# Fitting a minibinder to a PRC-barrel domain

The binder covers a patch of strands, loops and a short helical stretch on a PRC-barrel domain-containing protein from Eubacteriales. This surface mixes hydrophobic side chains, exposed backbone and a few charges.

Target sequence: MIKGSEFIGLPIKRENEKMMDYRVKDLIYTNNGSTLLAFIIKSPKISNRSTKVVPFKKIKEIQREGLVISSENDIMFSHQVPEIQEALINPIKVIGFHIYNYHGELFGIIKDTIIEKKRGNVIALVISKGIIDDFVEGYSILPLVSYIEFQQDRIFLGDHELNTLFLEGGGLKKLLGIE

Starting binder, 67 residues: SFVEELISRAKEARDTGNAEAFKEFTSDVVDNTDDRVHAQLAAEVNFFIFDKGGSFDDAISKLESLL

This is the structural model for those sequences.
Amino acid sequence: MIKGSEFIGLPIKRENEKMMDYRVKDLIYTNNGSTLLAFIIKSPKISNRSTKVVPFKKIKEIQREGLVISSENDIMFSHQVPEIQEALINPIKVIGFHIYNYHGELFGIIKDTIIEKKRGNVIALVISKGIIDDFVEGYSILPLVSYIEFQQDRIFLGDHELNTLFLEGGGLKKLLGIE
Amino acid sequence: SFVEELISRAKEARDTGNAEAFKEFTSDVVDNTDDRVHAQLAAEVNFFIFDKGGSFDDAISKLESLL
């Protein structure tokens, strides 16, 4: 597994070559935030017209030292990939989004994503519940047990979804079939 | 059960001092399982130990509470 933040600054490399001058600048998620769609690339030249991207599906291997692609043609302009171009109109960044309950009370702020490396699925969120709670307990993890829809910069979750923390709350015994 | 497997591997890692083996096991479960709930539980226990600095003993106690 890998955290979304761990991709930032990773170089792009080809399978049989040294690191390229391209580095991950940012991530593009699907419009529902459930899957990593692509990487936004920081190139050595500033492009005025289109963002350079690497689709997640073009990554052959995720290594500690970089992201492996098969060909330089896997570094694309966003306009060459309609799904990515559409996602960039209103990008879902995920990190920094606010989680509210259905009473409008703030539950926390998304600090990171936990991603399974095979398909790029977001399986959990790293949550800050405030400066005092972060200092005493650290960040929390929120498993994504249901399909969540992001609306601008926020998510609304019910008590059922918010009580799914296994090691810090008792909600998931029933989902695992233990009770 | 998967919870029992996690407990067994966590105890082995604690008793042998091989925390890296447990980190790799839980990370590989997240990446390779077809069971989303197993992936999420593996990710939560991995995060508790390796990101929050939780002990193996505390993780084992919390996992045993699921049985």
């Amino acid at each position: 597994m890998i955290k979304g933040s761990e991709f930032i600054g990773l170089p792009i490399k080809r399978e049989n070559e040294k690191m390229m001058d391209y580095r991950v600048k940012d991530l593009i998620y699907t419009n529902n935030g459930s899957t990593l769609l692509a990487f936004i690339i920081k190139s050595p030249k500033i492009s005025n017209r289109s963002t350079k991207v690497v689709p997640f599906k073009k990554i052959k291997e995720i290594q500690r030292e970089g992201l492996v692609i098969s060909s330089e043609n896997d570094i694309m302009f966003s306009h060459q990939v309609p799904e990515i171009q559409e996602a960039l109109i209103n990008p879902i960044k995920v990190i920094g989004f606010h989680i509210y309950n259905y009473h409008g009370e703030l539950f926390g702020i998304i600090k990171d994503t936990i991603i399974e490396k095979k398909r790029g699925n977001v399986i959990a969120l790293v949550i800050s519940k405030g400066i005092i709670d972060d200092f005493v307990e650290g960040y929390s993890i929120l498993p994504l047990v249901s399909y969540i829809e992001f609306q601008q910069d926020r998510i609304f979750l019910g008590d059922h979804e918010l009580n799914t923390l296994f090691l810090e709350g008792g909600g998931l015994k029933k989902l695992l079939g233990i009770e | 059960s998967f919870v029992e497997e996690l407990i067994s591997r966590a105890k082995e890692a604690r008793d042998t001092g091989n925390a890296e083996a447990f980190k790799e096991f839980t990370s590989d479960v997240v990446d390779n399982t077809d069971d989303r709930v197993h992936a999420q539980l593996a990710a939560e226990v991995n995060f508790f130990i390796f990101d929050k600095g939780g002990s193996f003993d505390d993780a084992i106690s919390k996992l045993e509470s699921l049985l």

Structures and outcomes here are all computed, so each effect on binding is a model's plausible estimate rather than a measurement. Every trial alters the incumbent, the best design so far, and is compared with it. Met1, Lys3 and residues numbered above 100 belong to the target; all others are the binder's.

## 1. What follows from changing glutamine 40 to methionine?

Gln40, in helix 3, hydrogen-bonds to the backbone of Ile123 and Leu144 and rests against Ile123, Pro143 and Val145. Predicted affinity is lower. Methionine lies against Pro143, Leu144 and Val145 but cannot donate those bonds, and its packing apparently fails to compensate.

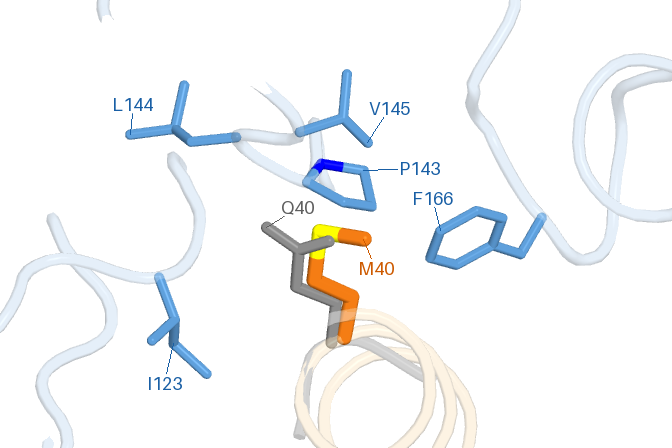
Glutamine 40 to methionine near Ile123, Pro143 and Leu144, with the old side chain gray, the new one orange and target residues blue. These views use one predicted model apiece and draw its polar contacts as dashes; the text follows the consensus of the predictions, so the two can differ.

## 2. How does leucine 66 to tryptophan fare?

Leu66, in helix 4, touches only Lys173. The modelled interface improves, making this the incumbent. Tryptophan reaches Leu172, Lys173, Leu176 and Ile178, so its broad ring probably covers more hydrophobic surface. The gain comes despite losses elsewhere, including Asp31's salt bridge to Lys117.

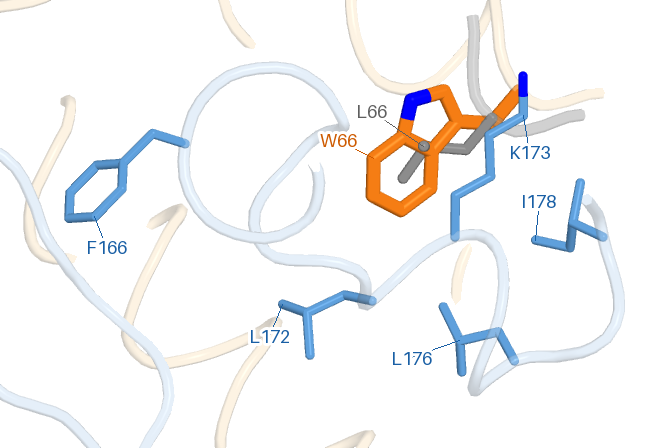
Leucine 66 to tryptophan beside Leu172, Lys173, Leu176 and Ile178.

## 3. What does aspartate 31 to histidine do?

Asp31, in helix 2, bonds to the backbone of Met1 and Lys117, close to the like-charged Glu116. The change is predicted to be very harmful. No reliable binding pose emerges; perhaps the bulkier ring cannot reproduce aspartate's backbone bonds.

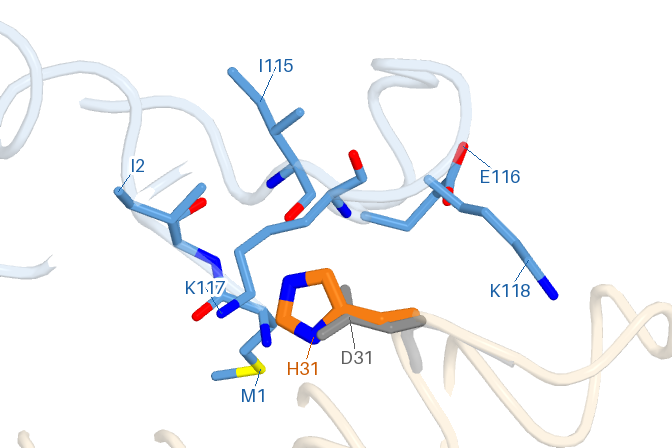
Aspartate 31 to histidine, overlaid on the earlier pose, near Met1, Glu116 and Lys117.

## 4. What about leucine 41 to methionine?

Leu41, in helix 3, sits against Leu172. Predicted affinity is higher, and Met41 is carried forward. The contacts do not explain this: methionine has no consistent partner on the target, and Trp66 loses touch with Leu176.

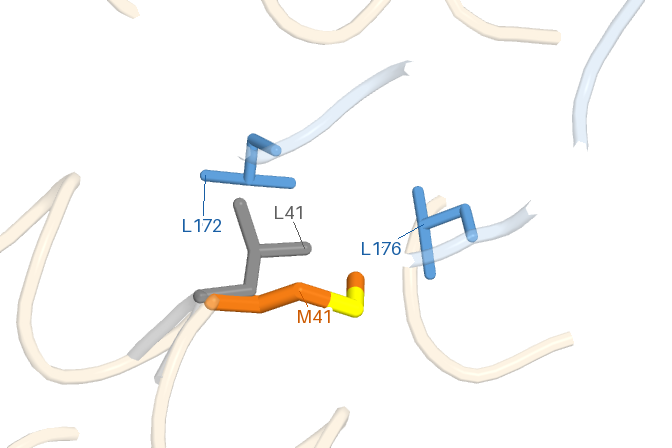
Leucine 41 to methionine near Leu172 and Leu176.

## 5. How do glutamate 44 to phenylalanine and tryptophan 66 to tyrosine combine?

In this incumbent, Glu44 of helix 3 touches Ile141, while Trp66 meets Leu172 and Lys173. The modelled interface deteriorates sharply. Phe44 adds contact with Leu172 and Tyr66 bonds to the Gly169 backbone, while Gln40 stops packing against Ile123. These contacts offer no clear explanation, and neither change can be blamed alone.

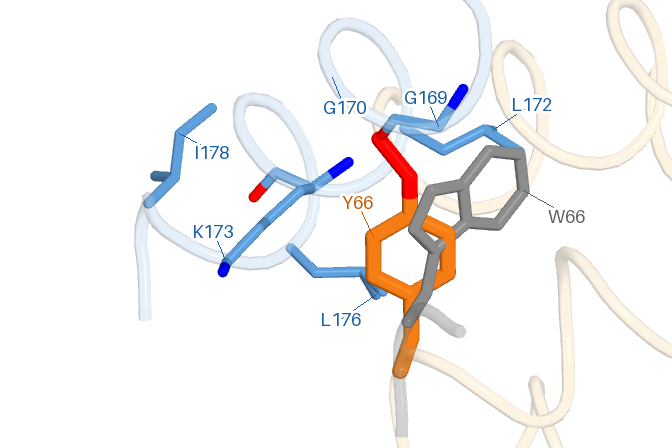
Tryptophan 66 to tyrosine near Gly169, Leu172 and Lys173.

## 6. What comes of glutamine 40 to valine?

Gln40 still bonds to the backbone of Ile123 and Leu144 and touches Ile123 and Pro143. Predicted affinity is much lower. Valine keeps only Pro143. In this setting, the lost hydrogen bonds seem to outweigh packing gained by Arg36, Glu44 and Trp66.

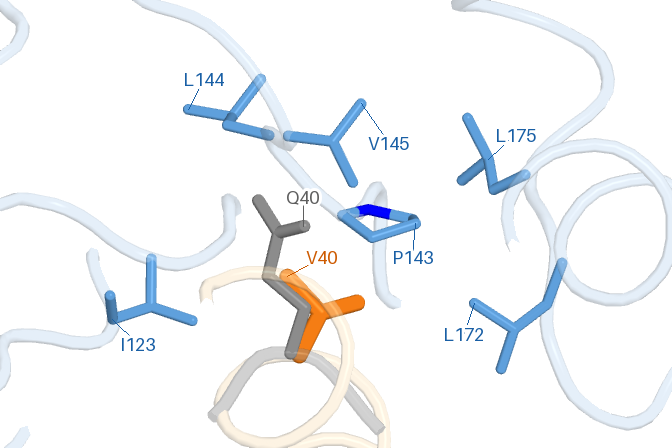
Glutamine 40 to valine beside Ile123, Pro143 and Leu144.

## 7. What happens with glutamate 44 to asparagine and lysine 52 to glutamine?

Glu44 contacts Ile141, and Lys52, also in helix 3, leans on Tyr139. The pair is predicted to be helpful, and both enter the incumbent. Asn44 only grazes Ile141, but Gln52 meets Gly138 and bonds to the Tyr139 backbone. Phe47 gains Lys3 and Ile114, and Asp51 packs against Lys3. This end of the helix may sit more snugly, though the credit cannot be divided.

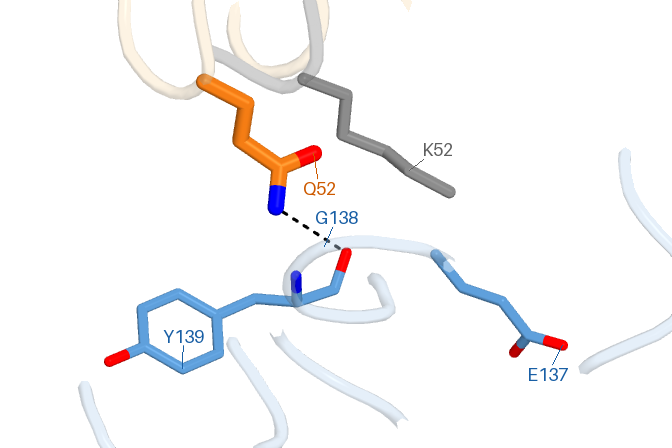
Lysine 52 to glutamine beside Glu137, Gly138 and Tyr139.

## 8. Where does glutamine 52 to histidine lead?

Gln52 touches Gly138 and bonds to the Tyr139 backbone. The modelled interface deteriorates greatly. Histidine bonds to the Glu137 backbone instead, and Phe47 and Asp51 lose their packing with Lys3. The flexible amide probably suits this loop better than a rigid ring.

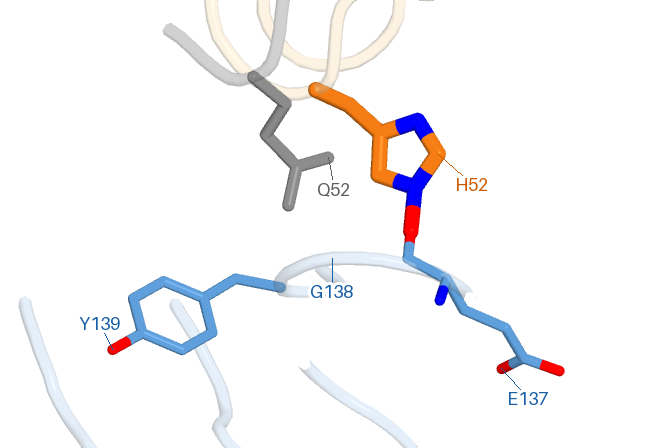
Glutamine 52 to histidine beside Glu137, Gly138 and Tyr139.

## 9. What of arginine 36 to isoleucine, valine 37 to phenylalanine and phenylalanine 47 to lysine?

All three lie in helix 3. Arg36 bonds to the backbone of Val122 and Leu144, Val37 touches Leu176, and Phe47 nestles among Lys3, Ile114, Val126, Tyr139 and Ile141. Together the changes are predicted to be severely harmful. The model finds no trustworthy pose. Lost hydrogen bonds, added bulk or a charge among hydrophobic residues could each contribute.

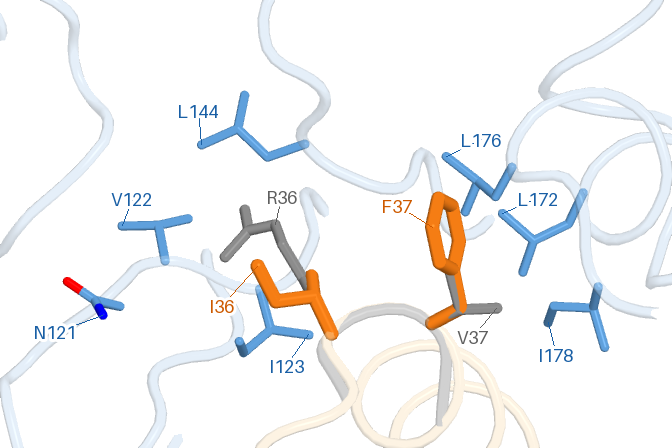
Valine 37 to phenylalanine and arginine 36 to isoleucine, overlaid on the earlier pose, near Val122, Leu144 and Leu176.

## 10. How do glutamine 40 to valine, asparagine 44 to glutamate and serine 65 to lysine act together?

Gln40 holds the backbone of Ile123 and Leu144, Asn44 brushes Ile141, and Ser65, in helix 4, has no lasting target contact. Predicted affinity is higher, and all three changes are kept.

Val40 meets Pro143 and Val145, while Lys65 just reaches Lys173. Glu44 bonds to the backbone of Phe166 and Leu167 and packs against both, plus Ile141 and Leu165. Val3 and Leu6 of helix 1 now touch Phe166 too. This grip on the loop may offset the lost glutamine bonds. No change is isolated, but the contrast with trial 6 suggests that valine's effect depends on its neighbours.

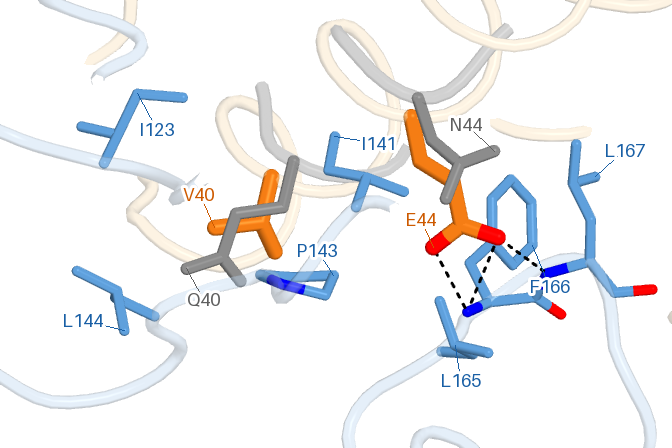
Glutamine 40 to valine and asparagine 44 to glutamate near Pro143, Phe166 and Leu167.

## 11. What is the effect of leucine 6 to alanine?

Leu6 rests on Phe166. The change is predicted to be harmful. Alanine makes no steady contact, the binder shifts, and Val3 also leaves Phe166. A methyl group is probably too short to reach the ring.

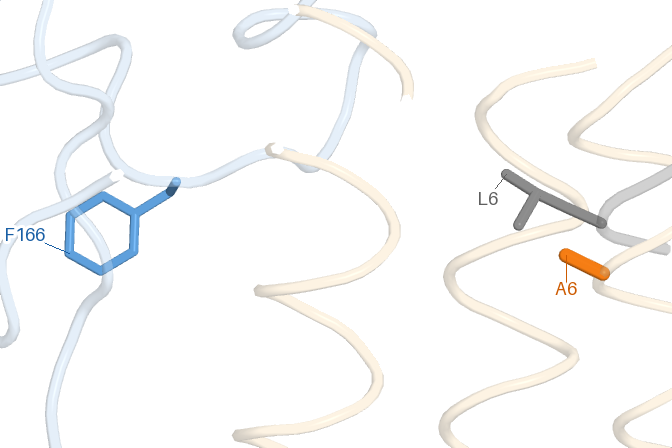
Leucine 6 to alanine near Phe166.

## 12. What results from methionine 41 to leucine, glutamate 44 to alanine and tryptophan 66 to leucine?

All three old residues now touch Phe166. Met41 and Trp66 also meet Leu172, and Glu44 bonds to the loop's backbone. Predicted affinity is far lower. Leu41 only skims Leu172 and Ala44 Ile141, while Leu66 touches Gly169 and keeps a backbone bond to Lys173. Helix 1 loses Phe166 as well, so the likely cause is the collective loss of packing around that ring.

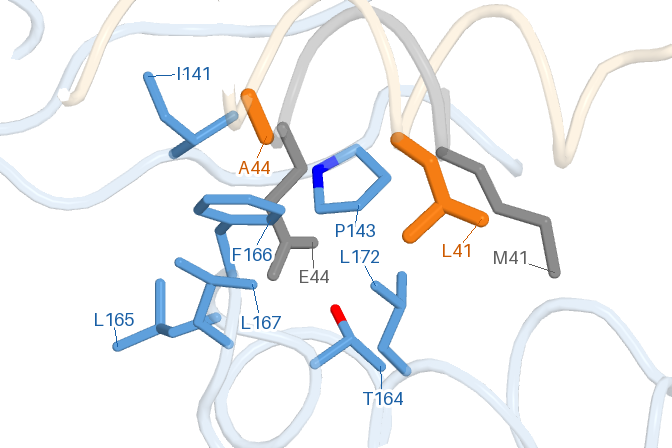
Glutamate 44 to alanine and methionine 41 to leucine near Ile141, Phe166 and Leu172.

## 13. How does leucine 6 to isoleucine compare?

Leu6 again starts against Phe166. The modelled interface deteriorates markedly. Isoleucine has no stable target contact, and Trp66 loses its backbone bond to Lys173. Since isoleucine matches leucine in size but branches closer to the backbone, shape seems to matter here.

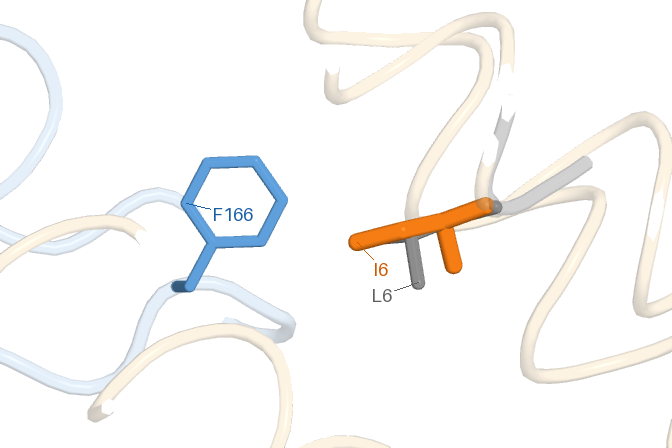
Leucine 6 to isoleucine near Phe166.

## 14. What does serine 27 to threonine bring?

Ser27, in helix 2, bonds to the Met1 backbone through both its side chain and its own backbone. The change is predicted to be strongly harmful. Threonine hardly contacts Met1, and the salt bridge between Asp31 and Lys117, present in this incumbent, disappears. The extra methyl group may crowd the target's N-terminus.

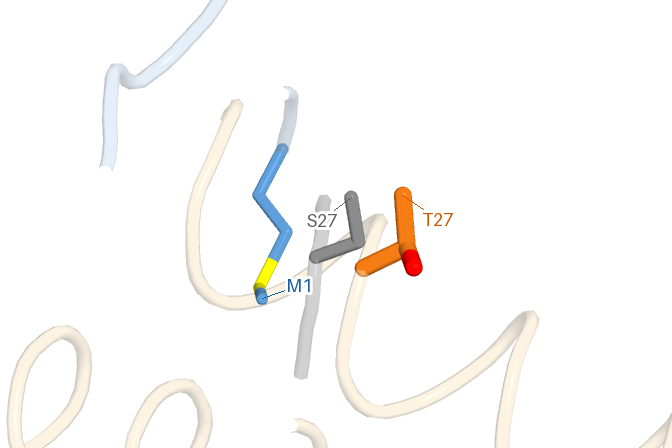
Serine 27 to threonine beside Met1.

## 15. What happens with arginine 36 to proline and glutamate 44 to glutamine?

Arg36 bonds to the backbone of Val122 and Leu144, and Glu44 to that of Phe166 and Leu167. Predicted affinity is much lower. The binder shifts and all these bonds vanish. Pro36 grazes Leu176 and Ile178, Gln44 retains packing with Ile141 and Leu167, and helix 1 leaves Phe166. Losing both anchors is a plausible cause, though their shares are unknown.

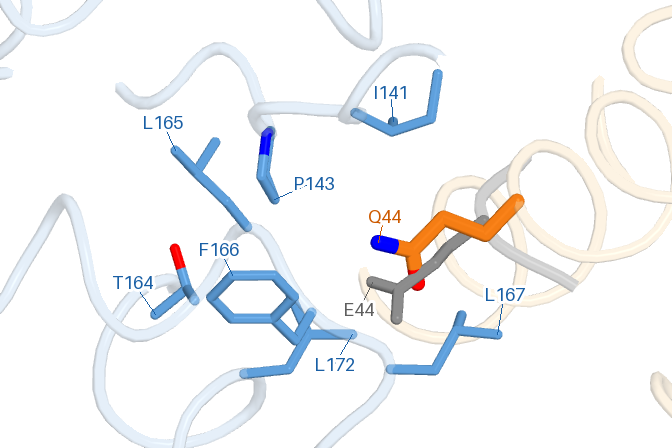
Glutamate 44 to glutamine near Ile141, Phe166 and Leu167.

## What the target wants from a binder

The overall best design comes from trial 10, with a confidently modelled interface and predicted affinity far above the start. It differs from the starting binder at Val40, Met41, Gln52, Lys65 and Trp66.

Final binder: SFVEELISRAKEARDTGNAEAFKEFTSDVVDNTDDRVHAVMAAEVNFFIFDQGGSFDDAISKLEKWL

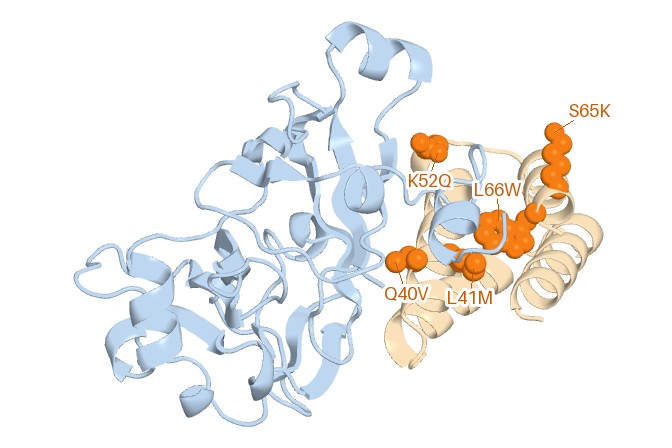
The final complex, with the target pale blue, the binder pale orange and side chains that differ from the start as orange spheres.

The predictions favor hydrophobic cover around the target's Phe166, Leu167 and Leu172, with leucine at binder position 6, methionine at 41 and tryptophan at 66. Phe47 supplies an aromatic ring against Val126, Tyr139 and Ile141, although it is never changed alone.

They also favor polar side chains that reach exposed target backbone: a small serine at 27 and aspartate at 31 by Met1, and glutamine at 52 by Tyr139. Arg36 and Glu44 appear to play the same role, but are changed only in combinations, and asparagine at 44 features in one improvement.

The predictions argue against histidine at 31 or 52, threonine at 27, and alanine or isoleucine at 6. At position 40 they disfavor replacing glutamine with methionine or valine alone; valine is favored only when it arrives with Glu44 and Lys65 in a binder already carrying Gln52.